Researcher: The target is a bacterial DM2 domain-containing protein: MATKKKTAGRKKSAKKTAKRPAARKKAAKKATKKSSGKKRAPNPAFMRPLQPSAKLAAVIGNSPMPRTQVISKLWAYIKRNGLQDAKNRRAINADEKLRPLFNNRSQVTMFDLAKIANQNLS

The starting binder is a nanobody, numbered sequentially along its chain: QVQLVESGGGLVQAGDSLRVSCAGSGFTFSRFILGWFRQAPGKEREFVASIDSRGSTDYADSVRGRFTISRDNAESMMYLQMNSLKPEDTAVYYCAALDNRRDSSGNHVMEVYWGQGTQVTVSS

The two are predicted to dock like this:
């Protein structure tokens, strides 16, 4: 596998509908199975589709998707519903859909959000 | 490889001050959102303070006005100055670093890294 680190550092500012191709990040664990199963560079872990839990699916849908897409959809929901706290942009206020995902906490930090997302994917 | 190492914990008396530190390596320190968390025995880890890459801070209500978070990007250090310590502040203090960005392919990266913790004990 050619290890092409292509990061020419161009800042693509705010492009709506921007679609991202898959990065070359590696799967951390068992890259022993995937679509082809052939022995090659491990698939990046962030590209493996993961199944949202029921709580997470209520927010982002039930379709399996890569972790980066999960994170993007979760942030899109938070921004669309104005759920970042006005005094602390690093705090997320729960609405009715987020409350179960936050284990009934009314507010979590961005650090908590990263942990919650990981805990609700399989 | 991201590494975070806390130091500066110890035993102090109520009303004293103490500064704990966090040394970061293996990442671009200045670009991460940084935080302090603490965990008392038998309790869940709780938020204490955070500081973003531009120096904007936030604090838990229980420490606001007593604790000050800061960062020194040139030395890859984060600090927590703890004044007017109370027995309730007794805990293991953890530093955390959050990578919250888009990579060159536009993927949203959100990863949190933790240190091993430093014990702070405040006697009555």
């Amino acid at each position: 596998m050619a290890t092409k680190k292509k990061t020419a550092g161009r800042k693509k500012s705010a492009k709506k509908t921007a679609k991202r191709p898959a990065a070359r990040k590696k799967a951390a664990k068992k890259a022993t199975k995937k679509s082809s199963g052939k022995k090659r560079a491990p698939n990046p872990a962030f590209m493996r589709p993961l199944q949202p839990s029921a709580k997470l699916a209520a927010v982002i849908g039930n379709s399996p998707m890569p972790r980066t897409q999960v994170i993007s959809k979760l942030w899109a929901y938070i921004k669309r519903n104005g759920l970042q706290d006005a005094k602390n942009r690093r705090a997320i206020n729960a609405d009715e859909k987020l409350r179960p995902l936050f284990n009934n906490r009314s507010q979590v930090t961005m650090f908590d959000l990263a942990k919650i997302a990981n805990q609700n994917l399989s | 490889q991201v590494q975070l190492v806390e130091s500066g914990g110890g035993l102090v008396q109520a009303g004293d001050s103490l500064r704990v530190s966090c040394a970061g390596s293996g990442f671009t320190f200045s670009r991460f959102i940084l935080g302090w968390f603490r965990q008392a025995p038998g309790k869940e880890r709780e938020f204490v303070a955070s500081i973003d890459s531009r120096g904007s801070t936030d604090y838990a209500d229980s420490v606001r006005g007593r604790f000050t978070i800061s960062r020194d990007n040139a030395e890859s250090m984060m600090y927590l100055q703890m004044n007017s310590l109370k027995p309730e502040d007794t805990a293991v203090y953890y530093c955390a670093a959050l990578d919250n960005r888009r990579d060159s392919s536009g993927n949203h990266v959100m990863e949190v890294y933790w240190g091993q913790g430093t014990q702070v004990t405040v006697s009555s």

Modeller: All structures and binding outcomes here are computed, not measured.

Researcher: How do D to V at position 58, M to L at 110 and V to A at 112 alter the binder's recognition of the target?

Modeller: Predicted recognition improves, making this the best design so far. In CDR2, V58 still rests against target N88 but gives up the aspartate's hydrogen bond. In CDR3, L110 keeps target I71 and A114, trades W75 for L113 and adds a backbone hydrogen bond to R67, while A112 only grazes the target. Branched leucine may suit this hydrophobic patch, but the pose shifts and no replacement can take sole credit.

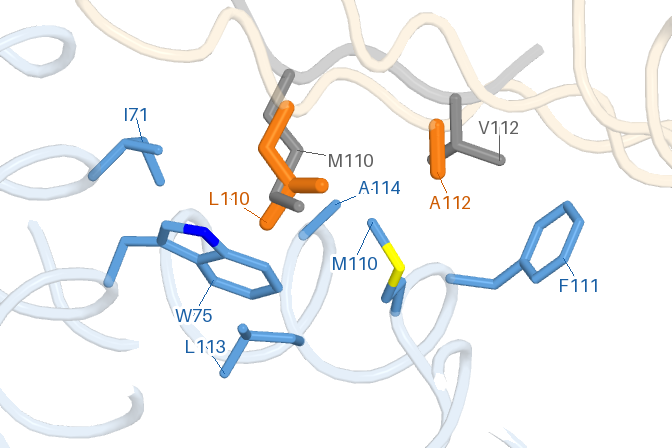
M to L at 110 and V to A at 112 near target I71, L113 and A114, with old side chains gray, new ones orange and target residues blue. In every panel, a dashed line is a polar contact in that particular model; only those that persist from model to model count as bonds in the text.

Researcher: Do A to Y at position 96 and S to A at 104 improve binding, or are they a liability?

Modeller: They're a large predicted liability, and no reliable pose emerges. Binder A96, in CDR3, lies against target F111, whereas S104 has no stable contact. That suggests the tyrosine ring is too big for the space beside F111.

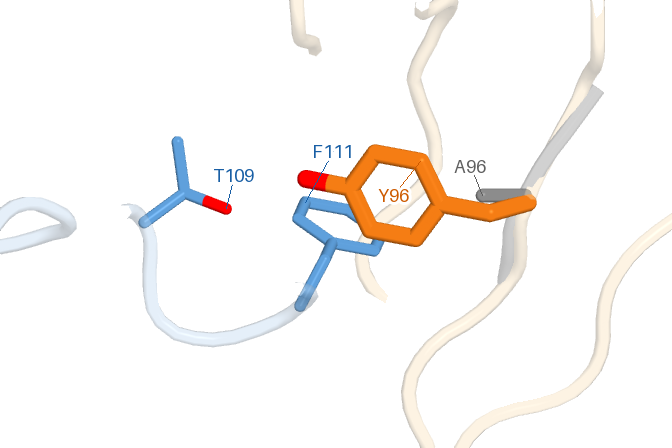
A to Y at 96, overlaid on the earlier pose near target T109 and F111.

Researcher: Does the mutant with H to Y at position 108 and E to T at 111 enhance binding?

Modeller: Yes, it enhances predicted binding and becomes the best design so far. In a shifted pose, binder Y108 keeps the histidine's packing on target I71 and W75. It loses the hydrogen bond to W75 but forms one to K79 and a backbone one to S72, perhaps helped by its longer reach. Binder T111 gives up the salt bridge to target R67, so that charge pair appears dispensable.

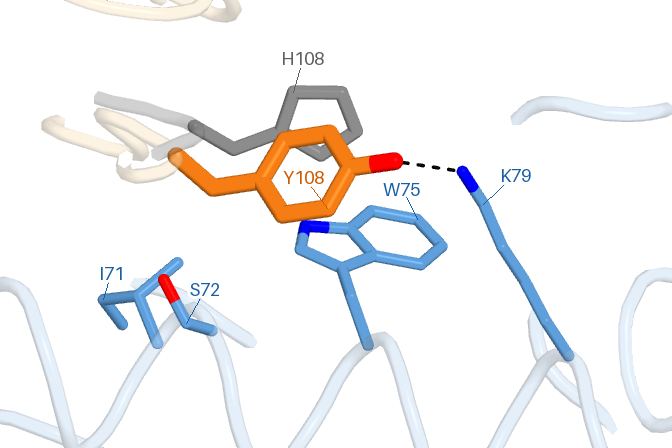
H to Y at 108 beside target I71, S72, W75 and K79.

Researcher: Would S to E at position 50 and Y to F at 108 be a gain or a loss for binding?

Modeller: A large predicted loss. In CDR2, S50 only brushes target R90 and F111, while E50 forms a salt bridge with R90. But the pose moves and binder S56 loses its backbone hydrogen bond to R90. F108, lacking the hydroxyl, keeps only target I71. The new salt bridge seemingly cannot repay those losses.

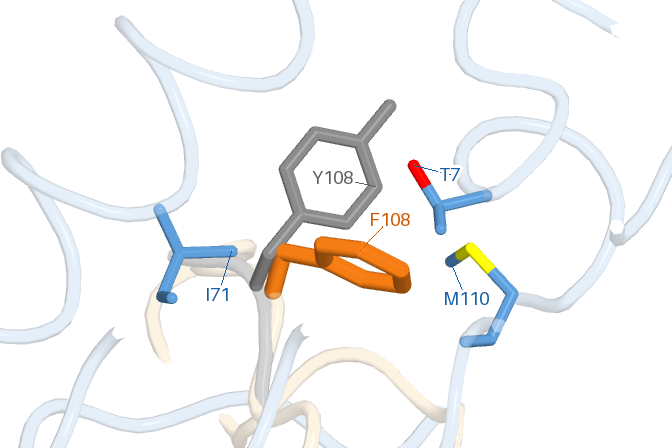
Y to F at 108 near target I71 and M110, with the old binder overlaid on the new pose.

Researcher: Do S to Y at position 50 and T to V at 111 weaken or strengthen the association?

Modeller: They're predicted to weaken it greatly. Binder Y50 packs against target N88, R90 and F111 and hydrogen-bonds to N88, while V111 scarcely meets the target. As the pose shifts, binder S56 and L110 lose their backbone hydrogen bonds, V58 leaves N88, and binder R45 nears the like-charged target K115. A larger residue at 50 may win local contacts at its neighbours' expense.

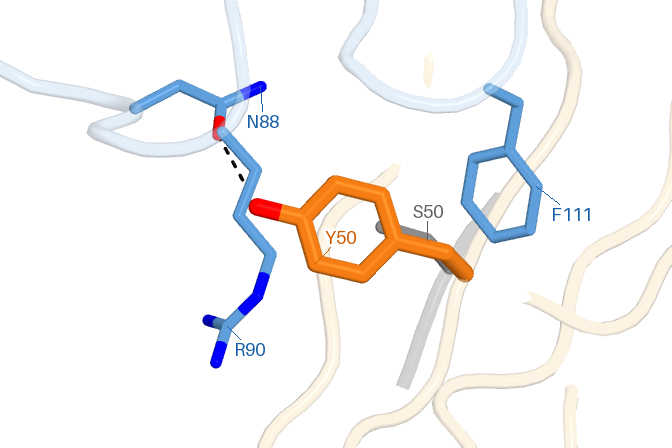
S to Y at 50 beside target N88, R90 and F111.

Researcher: What do I to L at position 33 and G to S at 35 do to recognition?

Modeller: Modelled recognition worsens sharply. In CDR1, L33 meets target R90 and F111 just as isoleucine does, and S35 presses on F111 where glycine hardly reaches it. The pose shifts, and binder V58 gains contact with R90. These contacts don't explain the drop.

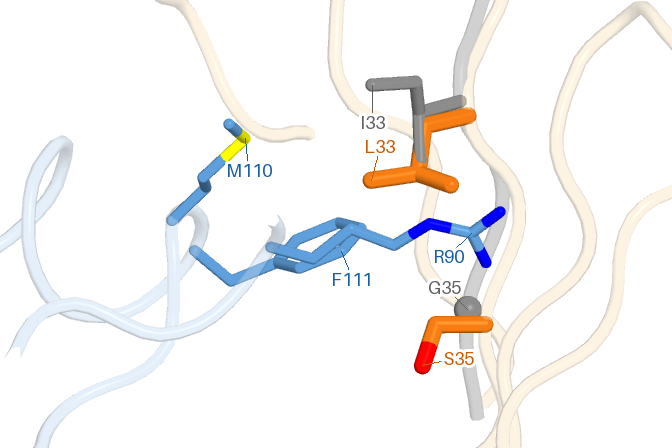
I to L at 33 and G to S at 35 near target R90, M110 and F111.

Researcher: Are D to S at position 99 and N to D at 100 an improvement or a liability?

Modeller: They improve predicted binding, giving a new best design so far. Neither new CDR3 residue holds a steady contact, and position 100 loses its packing on target M110. The effect may be indirect, through loop shape: the pose shifts, and binder N107 now lies against target W75 and hydrogen-bonds to K79. That comes despite binder Y108 leaving I71, S56 losing its bond to R90, and R45 approaching target K115.

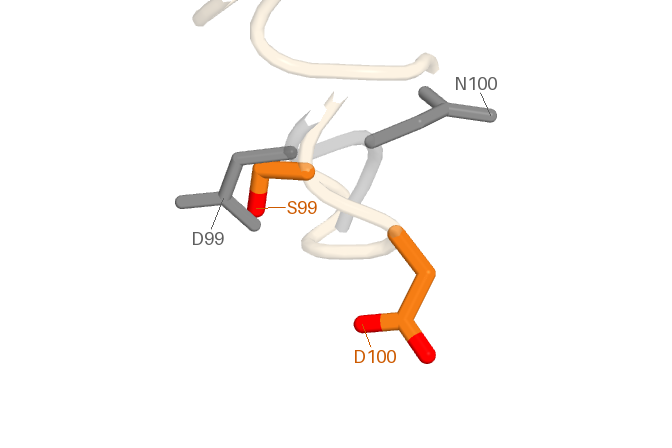
D to S at 99 and N to D at 100, with the old binder overlaid on the new pose and no target residue close enough to draw.

Researcher: Is binding enhanced by N to G at position 107, Y to H at 108 and L to M at 110?

Modeller: No, predicted binding falls steeply, and the pose is different. Binder G107 has no side chain to hold target W75 or K79. H108 moves its backbone hydrogen bond from W75 to S72. Binder M110 keeps target I71 and M110 but loses W75, L113, A114 and the bond to R67. The loop's grip seems to loosen at several points together.

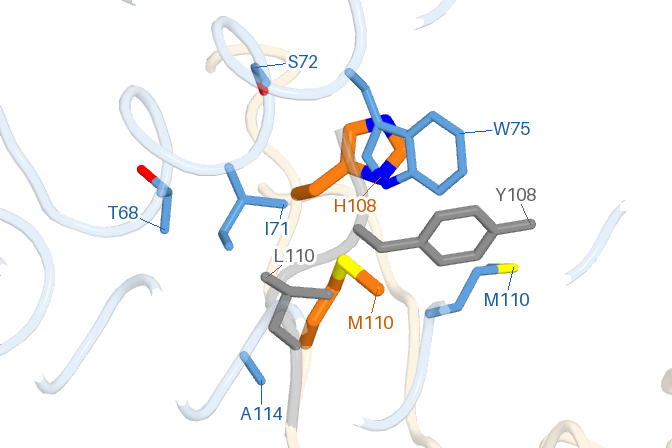
L to M at 110 and Y to H at 108 near target I71, S72 and W75, with the old binder overlaid on the new pose.

Researcher: Would I to Y at position 33 and L to F at 110 be a gain or a loss?

Modeller: A heavy predicted loss, with no dependable pose. Binder I33 normally packs against target R90 and F111, and L110 nestles among I71, W75, M110, L113 and A114. Either site may be too snug for an aromatic ring.

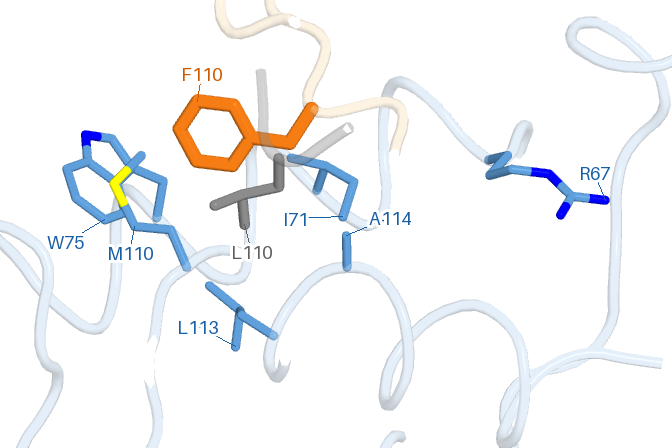
L to F at 110 among target I71, W75, L113 and A114.

Researcher: Do A to V at position 96 and Y to I at 108 strengthen or weaken the association?

Modeller: The predicted association is far weaker, and the binder can't be placed with confidence. Valine adds bulk where A96 meets target F111. Isoleucine replaces a ring that lies on target M110, and its branching could disturb the backbone hydrogen bond to W75. Either might be responsible.

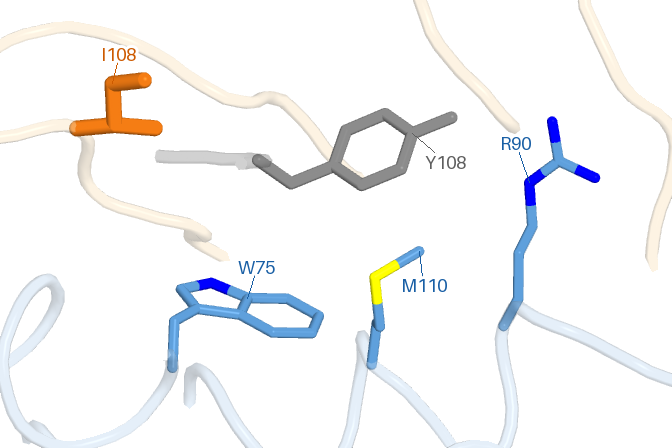
Y to I at 108, overlaid on the earlier pose near target W75 and M110.

Researcher: How does recognition change with I to L at position 33, G to S at 35 and A to E at 96?

Modeller: It's predicted to worsen greatly, leaving no trustworthy pose. All three binder positions border target F111, and glutamate would put a charge against that nonpolar ring. The other two replacements already fare badly as a pair, though, so E96 can't be singled out.

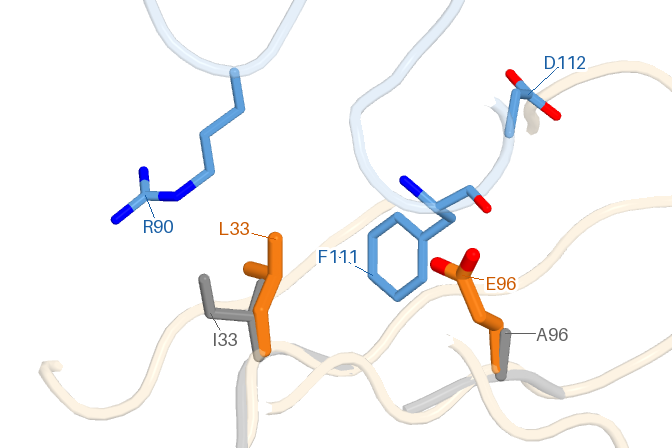
I to L at 33 and A to E at 96, overlaid on the earlier pose near target R90, F111 and D112.

Researcher: Do A to G at position 96 and L to P at 110 help binding, or are they a liability?

Modeller: They're a predicted liability, though a milder one. Without alanine's methyl, binder G96 barely reaches target F111. P110 keeps only I71 and W75 and loses the backbone bond to R67, which may reflect proline's missing amide hydrogen. In the shifted pose, binder D103 and V109 gain contacts, but I33 leaves target F111 and N107 leaves W75 and K79.

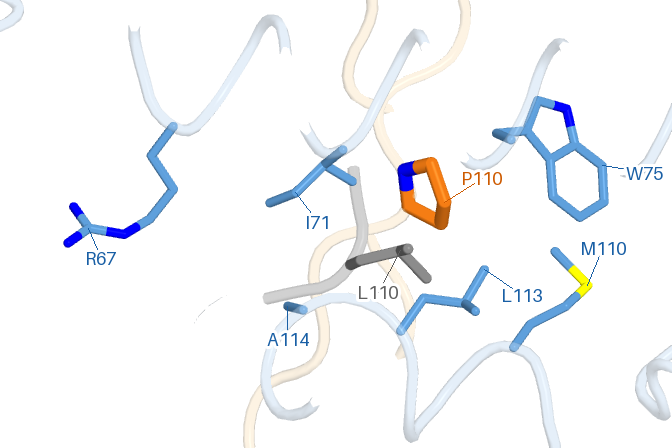
L to P at 110 near target R67, I71 and W75.

Researcher: Does the mutant with L to F at position 34 and G to L at 35 enhance binding?

Modeller: No, computed binding is much reduced, with no convincing pose. Binder L34 and G35 only skim target F111. Glycine may be leaving room for that ring which leucine would fill, and F34 could disturb the nanobody's own packing.

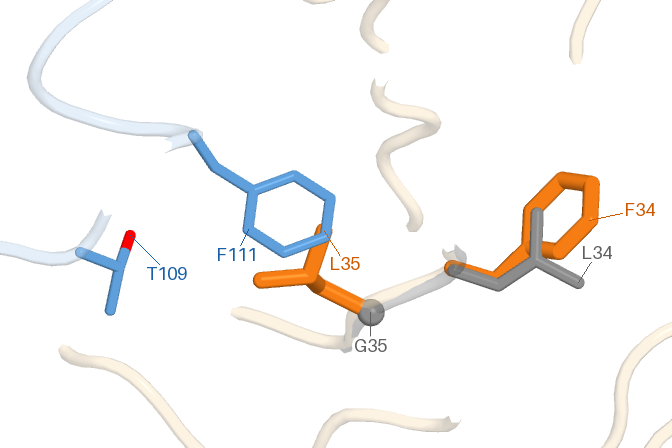
L to F at 34 and G to L at 35, overlaid on the earlier pose near target T109 and F111.

Researcher: Is it a gain or a loss to change A to D at position 96 and L to W at 110?

Modeller: A large predicted loss, and the pose is uncertain. Aspartate brings a charge to the alanine's nonpolar contact with target F111. Tryptophan is hydrophobic but probably too broad for leucine's niche between target I71 and A114.

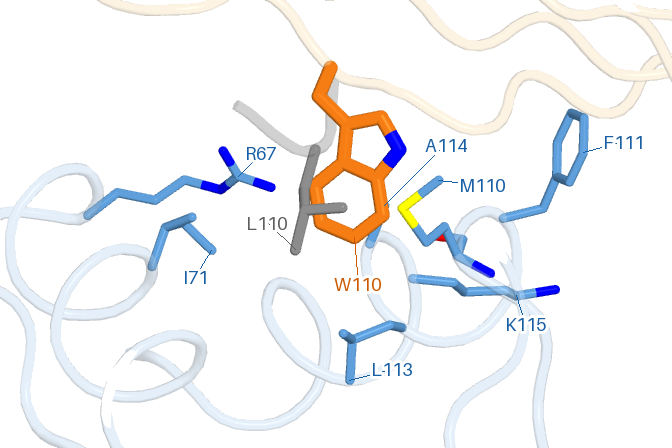
L to W at 110, overlaid on the earlier pose near target I71, L113 and A114.

Researcher: Do V to P at position 58 and L to F at 98 weaken or strengthen the association?

Modeller: They're expected to weaken it severely, and no clear pose forms. Binder V58 now only brushes target N88, but proline could distort its backbone. Binder L98 fits against target M110 and F111, where a rigid ring may be harder to accommodate.

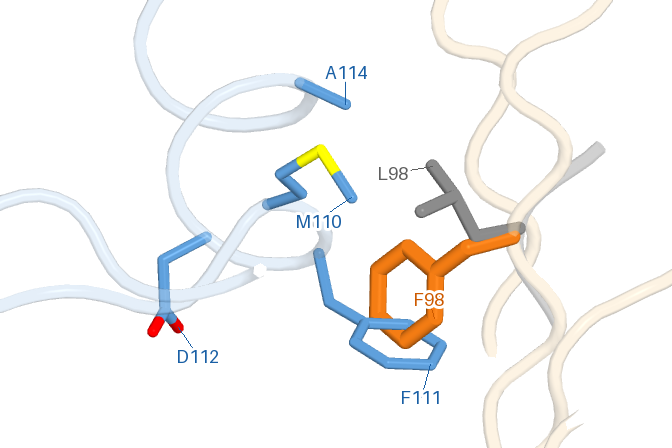
L to F at 98, overlaid on the earlier pose near target M110 and F111.

Researcher: How do V to Y at position 58 and L to R at 110 affect recognition?

Modeller: Predicted recognition is far worse, without a credible pose. Arginine would bring a positive charge into leucine's hydrophobic niche, close to target R67. That seems the likelier cause, though tyrosine's bulk near target N88 may contribute.

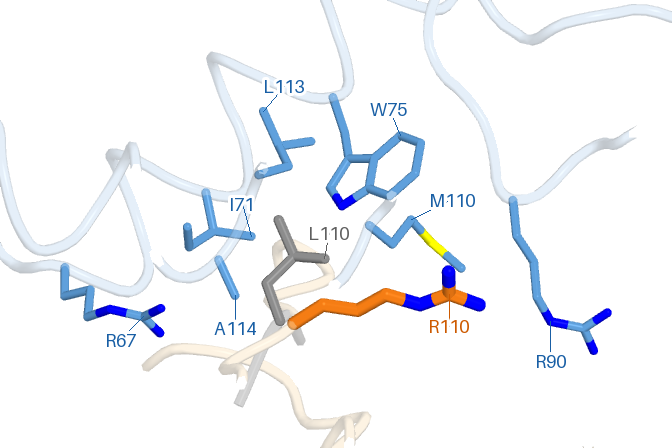
L to R at 110, overlaid on the earlier pose near target R67, I71 and W75.

Researcher: Do A to T at position 97 and Y to W at 108 improve binding, or are they a liability?

Modeller: They're a major predicted liability, and the binder finds no settled placement. Its A97 only grazes target F111, while Y108 packs against target M110 and bonds to W75 through the backbone. Larger side chains at either position might push CDR3 out of place.

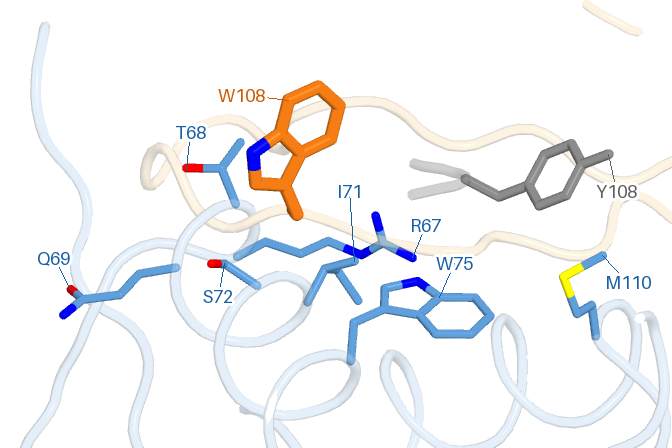
Y to W at 108, overlaid on the earlier pose near target I71, W75 and M110.

Researcher: Which design is best overall?

Modeller: The one carrying V58, S99, D100, Y108, L110, T111 and A112. Its predicted binding is far better than the starting design's, and its interface is modelled with confidence: QVQLVESGGGLVQAGDSLRVSCAGSGFTFSRFILGWFRQAPGKEREFVASIDSRGSTVYADSVRGRFTISRDNAESMMYLQMNSLKPEDTAVYYCAALSDRRDSSGNYVLTAYWGQGTQVTVSS

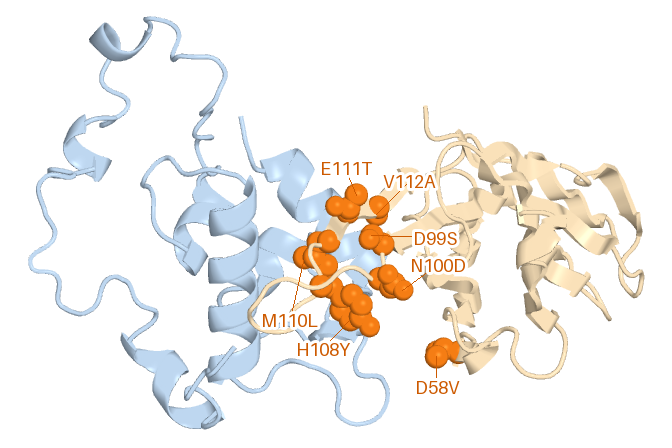
The whole final complex, with the target pale blue, the binder pale orange and side chains that differ from the start as orange spheres.

Researcher: What does this target want from a binder?

Modeller: The predictions favor a close nonpolar fit around target F111, supplied by binder I33, A96 and L98 with framework F37 and W114, while F37 and F47 cover target T109. They favor keeping glycine at 35 and alanine at 96.

On the target's helices, they favor leucine at binder 110, among I71, W75, M110, L113 and A114, with backbone hydrogen bonds from binder 109 and 110 to R67. Asparagine at 107 and tyrosine at 108 hold target W75, and the asparagine also bonds to K79. Binder D52 supplies a salt bridge to target R90.

The predictions argue against bulk or charge at binder 96 and 110, larger residues at 35 and 50, and proline at 110. Because replacements come in groups, each of these preferences remains an inference.